# Side-chain mutations in a minibinder against YbeY

The target was endoribonuclease YbeY from a Candidatus Uhrbacteria bacterium.

Target sequence: MIRPQINQALVPAPSRIALPWLKRLLRAIEKRLRLRGIWTLSIAFVDHRTMRRLNLTYRDRGRVTDILSFAGVGDGQSLGELVLAWPYVRDEAKRNKKSLKEELALLLIHGVLHLVGYDHETARDASKMLPLQEKILQDFLKR

Starting binder sequence: SDEEILERLAEEAKEIAEELMERFGMPRESAERVARHGHIYQAGKRGIEDKEMIDEMFEKVMAR

Here is the predicted structure of the unmutated complex.
Amino acid sequence: MIRPQINQALVPAPSRIALPWLKRLLRAIEKRLRLRGIWTLSIAFVDHRTMRRLNLTYRDRGRVTDILSFAGVGDGQSLGELVLAWPYVRDEAKRNKKSLKEELALLLIHGVLHLVGYDHETARDASKMLPLQEKILQDFLKR
Amino acid sequence: SDEEILERLAEEAKEIAEELMERFGMPRESAERVARHGHIYQAGKRGIEDKEMIDEMFEKVMAR
Repeated sequence: MIRPQINQALVPAPSRIALPWLKRLLRAIEKRLRLRGIWTLSIAFVDHRTMRRLNLTYRDRGRVTDILSFAGVGDGQSLGELVLAWPYVRDEAKRNKKSLKEELALLLIHGVLHLVGYDHETARDASKMLPLQEKILQDFLKR
Repeated sequence: SDEEILERLAEEAKEIAEELMERFGMPRESAERVARHGHIYQAGKRGIEDKEMIDEMFEKVMAR
């Protein structure tokens, strides 16, 4: 079971993630992954400047990206941290003509899959991660 | 020296952790974990592979 903590003060109140919605998304992920045990997950929304600084520090790229994941290490209780650039998420949802919640669901599924060890850097890894990501999204969207 | 480099990297990591806590409300443990990832990455880029030295400098600076 993933126990989330979310820090979204930067996000305008109407656009903030409701905790029941987030928990339902995490249950869909846990079910598909058959995840066992109790894990904590920290989710934070940041601005462009902070995301750019994080990207520079961790990726040598002074660009804003949508999400960064930081796997938990050594404690066995933390899944890790997800950091999202709120302006990027907002703009990407608009560009793709998707609801904000659908865009957020996709990004959060993607981030959690990274935290549990999936990758998409090679075609082989992508052939495992991306279909799983899509299945979880469809499970979640069907209610 | 490696120690001087690591100290500068750890100070930058501390600044990131403080920003995450103060501006975005991230819990200290989580903010420090994010900062530690950056510290380790930046040390590795500079060819510093002594894990104990890397970790000790991070902890020393974060405790200040």

All structures and outcomes were computed, and none was confirmed by experiment.

## The two helices facing the target

The first candidate carried Glu15Pro+Leu20Met in the binder's first helix, where Glu15 formed a salt bridge with target Arg53 and Leu20 grazed target Val46 and Thr50. Predicted affinity was about level with the starting design, which remained the baseline. Pro15 only brushed Arg53, while Met20 rested against target Val46 and Val83, so added hydrophobic contact may have offset the lost charge pair.

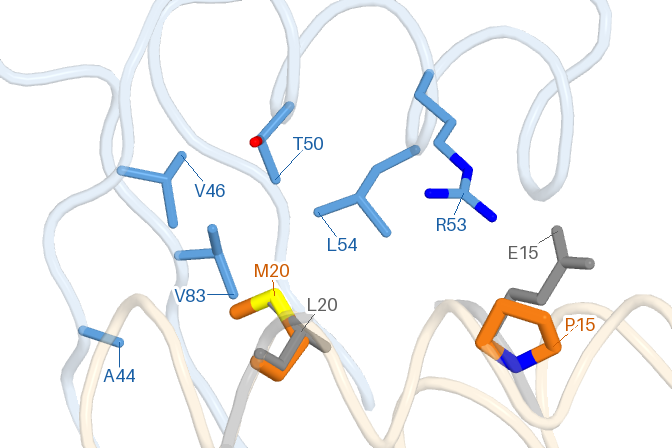
Glu15Pro+Leu20Met near target Val46, Thr50, Arg53 and Val83, with old side chains gray, new ones orange and target residues blue. These views use one predicted model apiece and draw its polar contacts as dashes; only those that persist from model to model count as bonds in the text.

Ile16Leu+Glu19Asp changed an isoleucine lying against target Arg53 and Thr57 and a glutamate bonded to target Thr50 and Arg53. This candidate was predicted to bind worse. Leu16 traded Thr57 for target Leu54, and Asp19 kept neither the hydrogen bond nor the salt bridge. Aspartate was probably too short, although either mutation could have contributed.

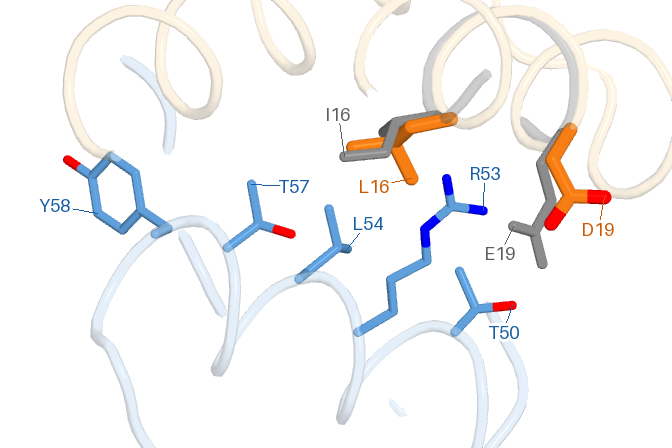
Ile16Leu+Glu19Asp beside target Thr50, Arg53, Leu54 and Thr57.

In the second helix, Val34Ile enlarged a residue that contacted target Tyr58, Phe70 and Glu81. The modelled binder held on about as tightly as the baseline, and the mutation was not kept. Ile34 retained Phe70 and Glu81 but lost the packing and backbone hydrogen bond with Tyr58, so the extra carbon apparently brought no net benefit.

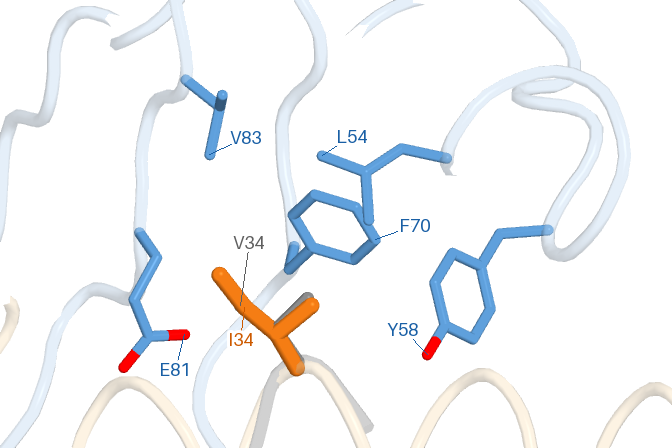
Val34Ile among target Tyr58, Phe70 and Glu81.

Met21Val altered a first-helix residue with no persistent target contact. Computed binding moved neither up nor down appreciably, and the baseline stood. Val21 also stayed clear of the target, which probably explained the indifference.

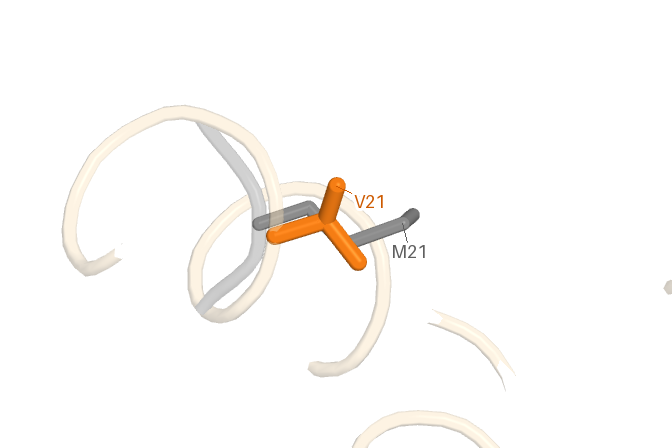
Met21Val, with no target residue near enough to be drawn.

Glu15Trp+Lys45Arg replaced the salt-bridge partners of target Arg53 and Asp60, respectively. The predicted result was a loss relative to the baseline. Trp15 lay against Arg53, which now paired with binder Glu12, while binder Glu19 lost its polar bonds and Arg45 found no steady partner. Disturbed charge pairing at either site could have been responsible.

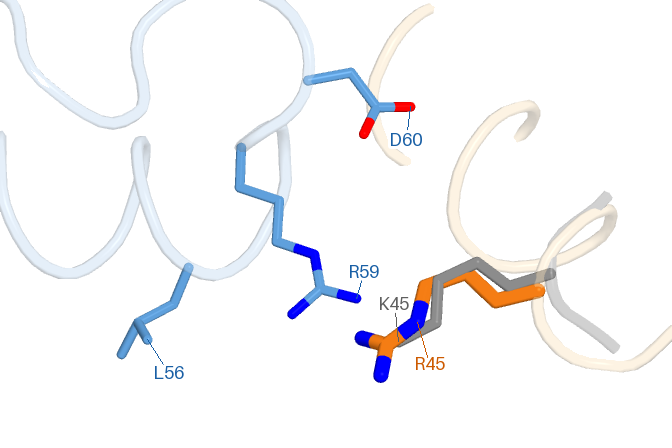
Lys45Arg near target Leu56, Arg59 and Asp60.

## Along the target surface from Val46 to Asp60

Ile16Ala+Ala35Asp shortened the residue packed against target Arg53 and Thr57 and put a charge where alanine skimmed target Tyr58. The pair was predicted to make a far looser binder. No reliable bound arrangement emerged, so lost nonpolar bulk and a poorly accommodated carboxylate both remained possible causes.

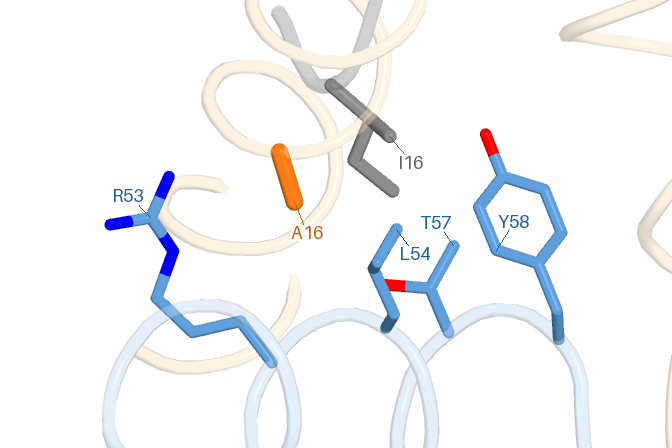
Ile16Ala beside target Arg53, Leu54, Thr57 and Tyr58.

Leu20Asp changed only the leucine that lightly touched target Val46 and Thr50. Predicted affinity fell sharply, and the binder could not be placed with confidence. Despite its sparse contacts, this position probably lay in nonpolar surroundings, where stripping water from a charged group would be costly.

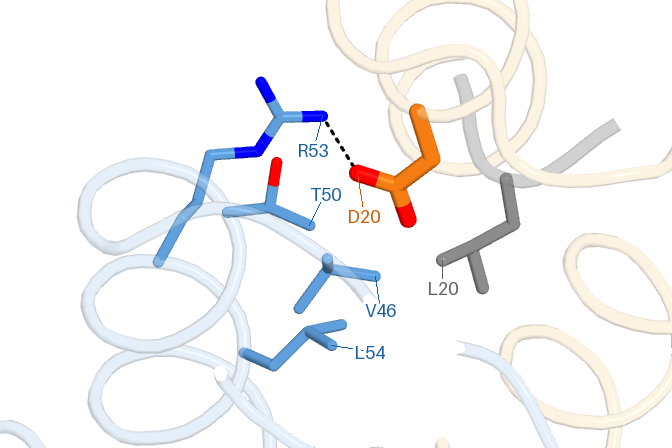
Leu20Asp near target Val46, Thr50, Arg53 and Leu54.

Ile16Glu+Leu20Met replaced both the isoleucine on target Arg53 and Thr57 and the leucine near target Val46 and Thr50. The candidate was expected to bind worse. Glu16 paired with Arg53 and contacted target Leu54, while Met20 made only glancing contacts. Binder Glu15 lost its bridge to Arg53 and binder Glu19 its bond to Thr50, suggesting that the new acid competed with an existing network.

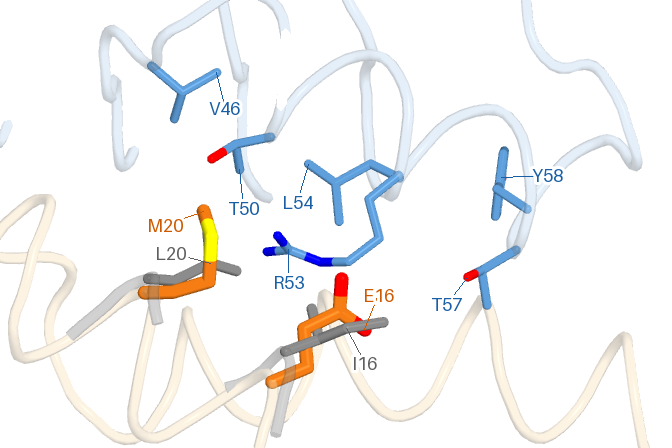
Ile16Glu+Leu20Met with target Val46, Thr50, Arg53 and Leu54.

Ser30Tyr+Tyr41Gln altered two second-helix residues: Ser30 hydrogen-bonded to target Glu81, and Tyr41 lay across target Thr57, Tyr58 and Asp60, bonding to the last. In the prediction, the binder held on far more loosely and had no dependable placement. Crowding at position 30 or loss of the ring at position 41 might have caused this.

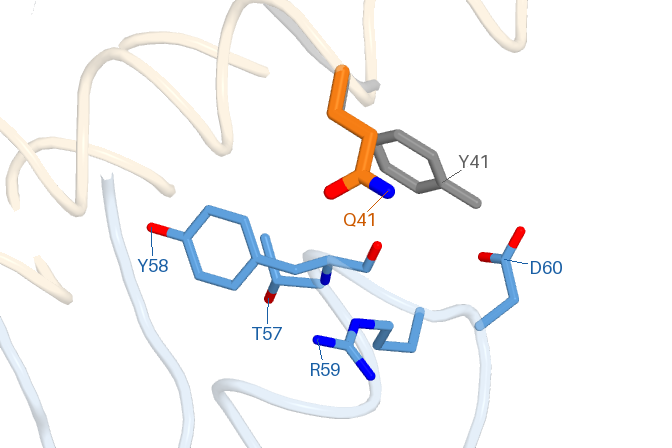
Tyr41Gln, overlaid on the baseline's pose, with target Thr57, Tyr58, Arg59 and Asp60.

Pro27Met+Tyr41Trp changed a loop proline resting on target Gln5 and the same tyrosine over target Thr57, Tyr58 and Asp60. Computed binding moved upward, and this candidate became the baseline. Met27 scarcely reached Gln5, whereas Trp41 covered target Thr57, Tyr58 and Arg59, giving up the Asp60 bond. The broader indole ring plausibly suited this patch, although neither mutation was tested alone.

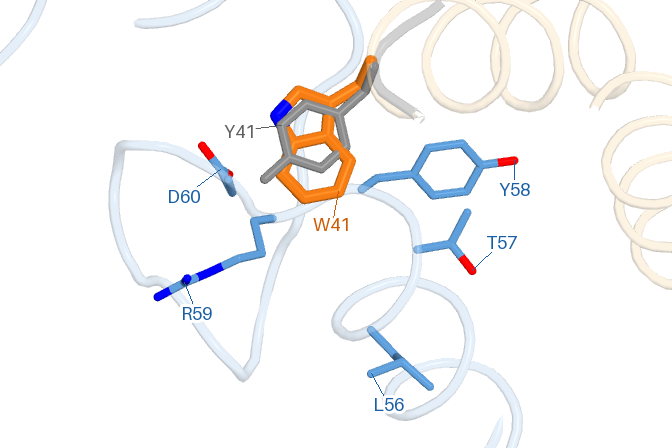
Tyr41Trp beside target Thr57, Tyr58, Arg59 and Asp60.

## Around target Thr50 and Arg53

Glu19Tyr+Leu20Val replaced the glutamate bonded to target Thr50 and Arg53 and the leucine grazing target Val46 and Thr50. The predicted result was a large loss, with no trustworthy complex to inspect. Removal of the charge could have mattered, as could valine's smaller size and weaker preference for helices.

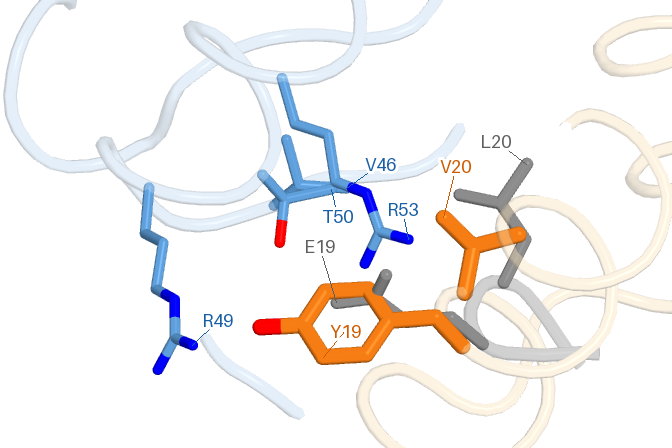
Glu19Tyr+Leu20Val near target Val46, Arg49, Thr50 and Arg53.

Leu20Ile+Gly25Gln changed that leucine beside target Val46 and Thr50 together with a loop glycine that brushed target Asn7. The mutations were expected to make a much looser binder, and its position on the target was uncertain. Isoleucine's branching near the backbone may have fitted poorly, or the loop may have needed glycine's flexibility.

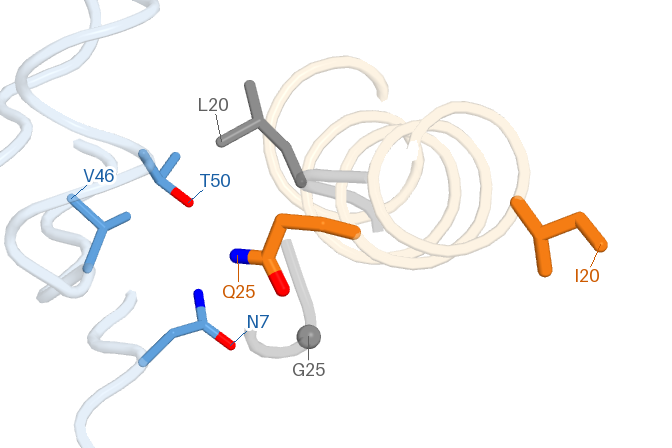
Leu20Ile+Gly25Gln, overlaid on the baseline's pose, with target Asn7, Val46 and Thr50.

Glu15Gln+Ala35Glu neutralized a partner of target Arg53 and added an acid where alanine just reached target Tyr58. Predicted affinity dropped steeply, leaving no well-defined complex. Both candidates with an acid at position 35 had now fared badly, whereas losing the Glu15 bridge had once been tolerated. This cast suspicion on Glu35 without isolating it.

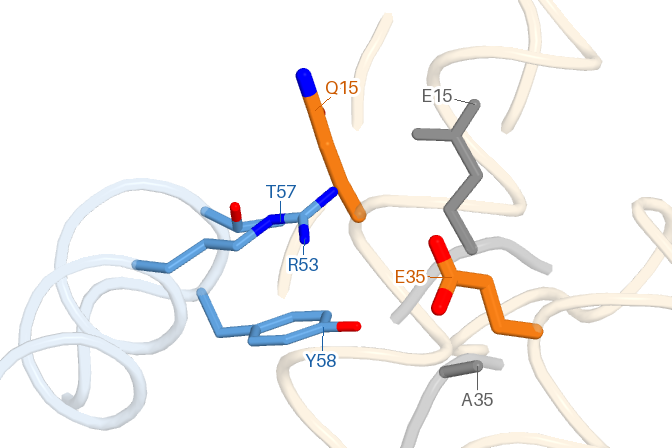
Glu15Gln+Ala35Glu, overlaid on the baseline's pose, with target Arg53, Thr57 and Tyr58.

Leu20Phe put a ring in place of the leucine skimming target Val46 and Thr50. The candidate was predicted to bind worse. Phe20 pressed against target Val46, Thr50, Leu54 and Val83, but packing was lost between binder Phe24 and target Asp47 and between binder Val34 and target Tyr58. The ring seemed to gain contacts at other residues' expense.

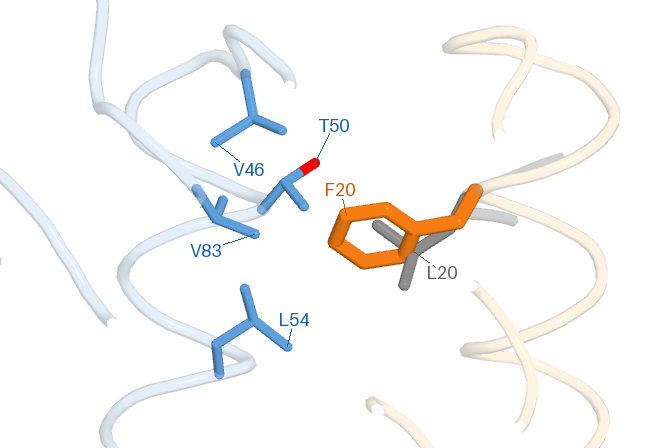
Leu20Phe among target Val46, Thr50, Leu54 and Val83.

Arg23Phe replaced an arginine that formed a salt bridge with target Asp47 and a hydrogen bond with target Thr50. The modelled binder held on far more loosely and could not be reliably positioned. Phenylalanine could supply neither interaction, which suggested that Arg23 was a polar anchor.

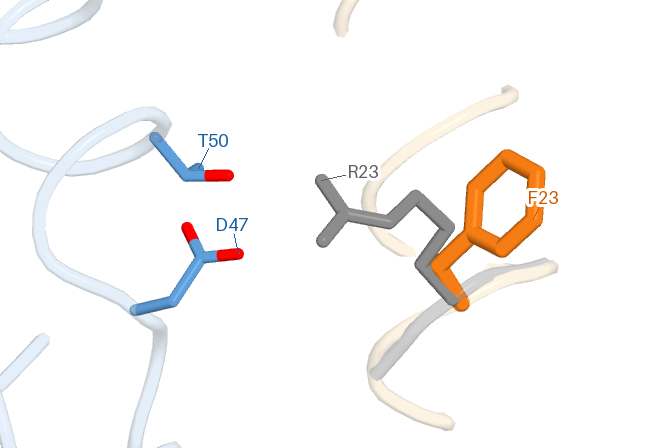
Arg23Phe beside target Asp47 and Thr50.

## The middle of the second helix

Gly38Thr added a side chain where the baseline's glycine made only faint contact with target Thr57 and Tyr58. The predicted result was a gain, and the mutation was carried forward. Thr38 packed against both residues and binder Gln42 settled onto target Thr57, although binder Val34 lost its contacts with target Tyr58. Threonine probably filled space that glycine had left empty.

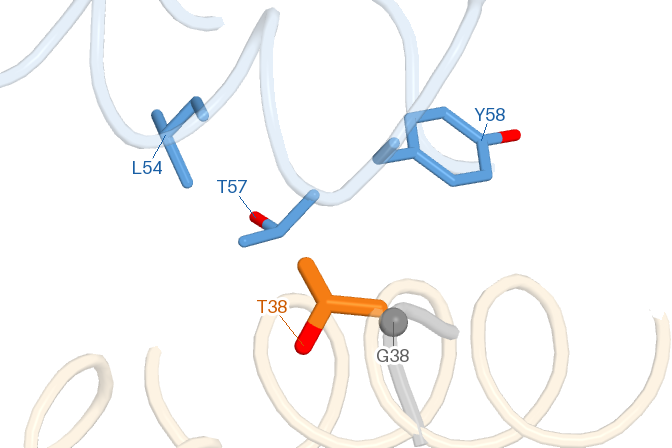
Gly38Thr near target Leu54, Thr57 and Tyr58.

Val34Ile was then applied to this baseline, in which the valine rested on target Phe70 and Glu81. It was predicted to make a tighter binder and was retained. Ile34 had the same partners, so the contacts did not explain the gain. Since this mutation had been neutral earlier, its value apparently depended on the intervening changes, perhaps Thr38 one helical turn away.

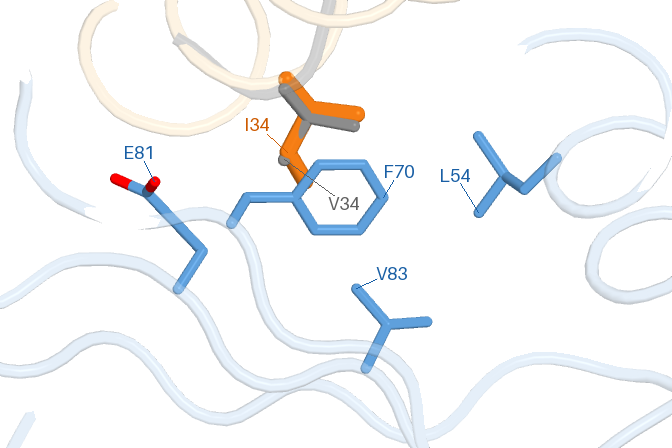
Val34Ile among target Leu54, Phe70, Glu81 and Val83.

## The first helix opposite target Arg53

Glu19Tyr, this time alone, replaced the glutamate bonded to target Thr50 and Arg53. Predicted affinity fell far below the baseline. Tyr19 touched both residues and still hydrogen-bonded to Thr50, but the salt bridge was gone. Binder Glu15 and Ile16 also lost their interactions with Arg53, and binder Arg23 its bond to Thr50, suggesting that the glutamate helped organize the whole cluster.

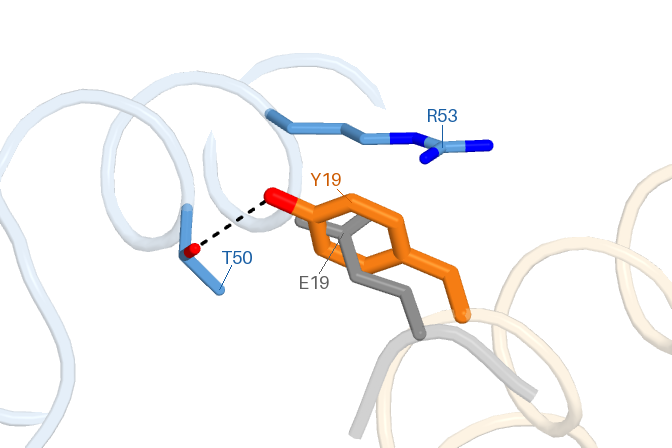
Glu19Tyr beside target Thr50 and Arg53.

Ile16Gln put an amide in place of the hydrocarbon lying against target Arg53 and Thr57. Computed binding moved sharply downward. Gln16 merely grazed target Leu54 and Thr57, and bonds were lost from binder Glu15, Glu19 and His37 to target Arg53, Thr50 and Ala71, respectively. Isoleucine's compact nonpolar shape probably seated the helix so that these bonds could form.

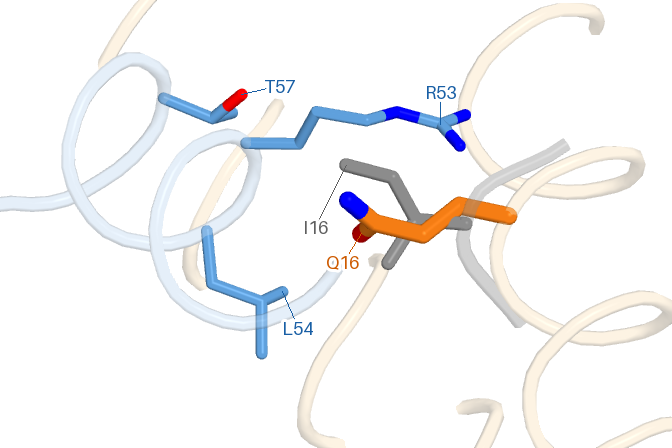
Ile16Gln near target Arg53, Leu54 and Thr57.

## The interface as a whole

The best design carried Pro27Met+Val34Ile+Gly38Thr+Tyr41Trp. It was predicted to bind far better than the starting design, with a confidently modelled interface.

Final binder sequence: SDEEILERLAEEAKEIAEELMERFGMMRESAERIARHTHIWQAGKRGIEDKEMIDEMFEKVMAR

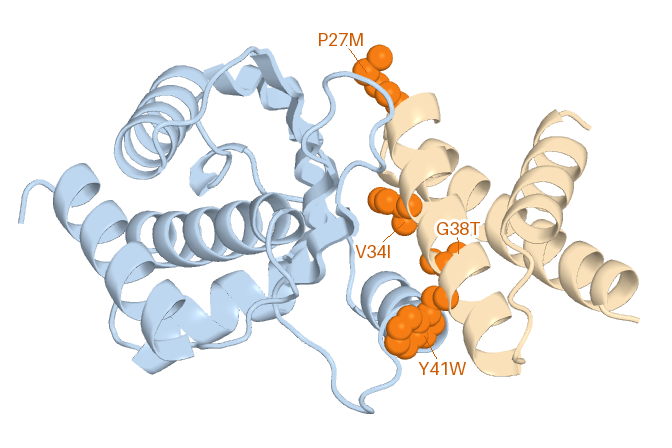
The final complex, with the target pale blue, the binder pale orange and side chains differing from the start as orange spheres.

On the binder's first helix, the predictions favored complementary charges around a nonpolar center. Glu19 and the apparently more dispensable Glu15 paired with target Arg53, and Arg23 with target Asp47, while Ile16 and Phe24 supplied packing. Position 20 appeared to need a medium-sized hydrophobic side chain, with leucine retained and methionine tolerated in one pairing.

On the second helix, they favored fuller packing: isoleucine at 34 against target Phe70 and Glu81 once the other mutations were present, threonine at 38 against target Thr57, and tryptophan at 41 over target Tyr58 and Arg59, though the last was introduced only with Met27. Polar contacts surrounded these positions, from binder Ser30 and Arg33 to target Glu81, from binder His37 and Gln42 to the target backbone, and from binder Lys45 to target Asp60.

The predictions disfavored polar replacements at binder position 16, aromatic rings at 19, 20 or 23, and an acid at 20. On the weaker evidence of paired mutations, they also argued against a shorter acid at 19, valine or isoleucine at 20, and acids at 35.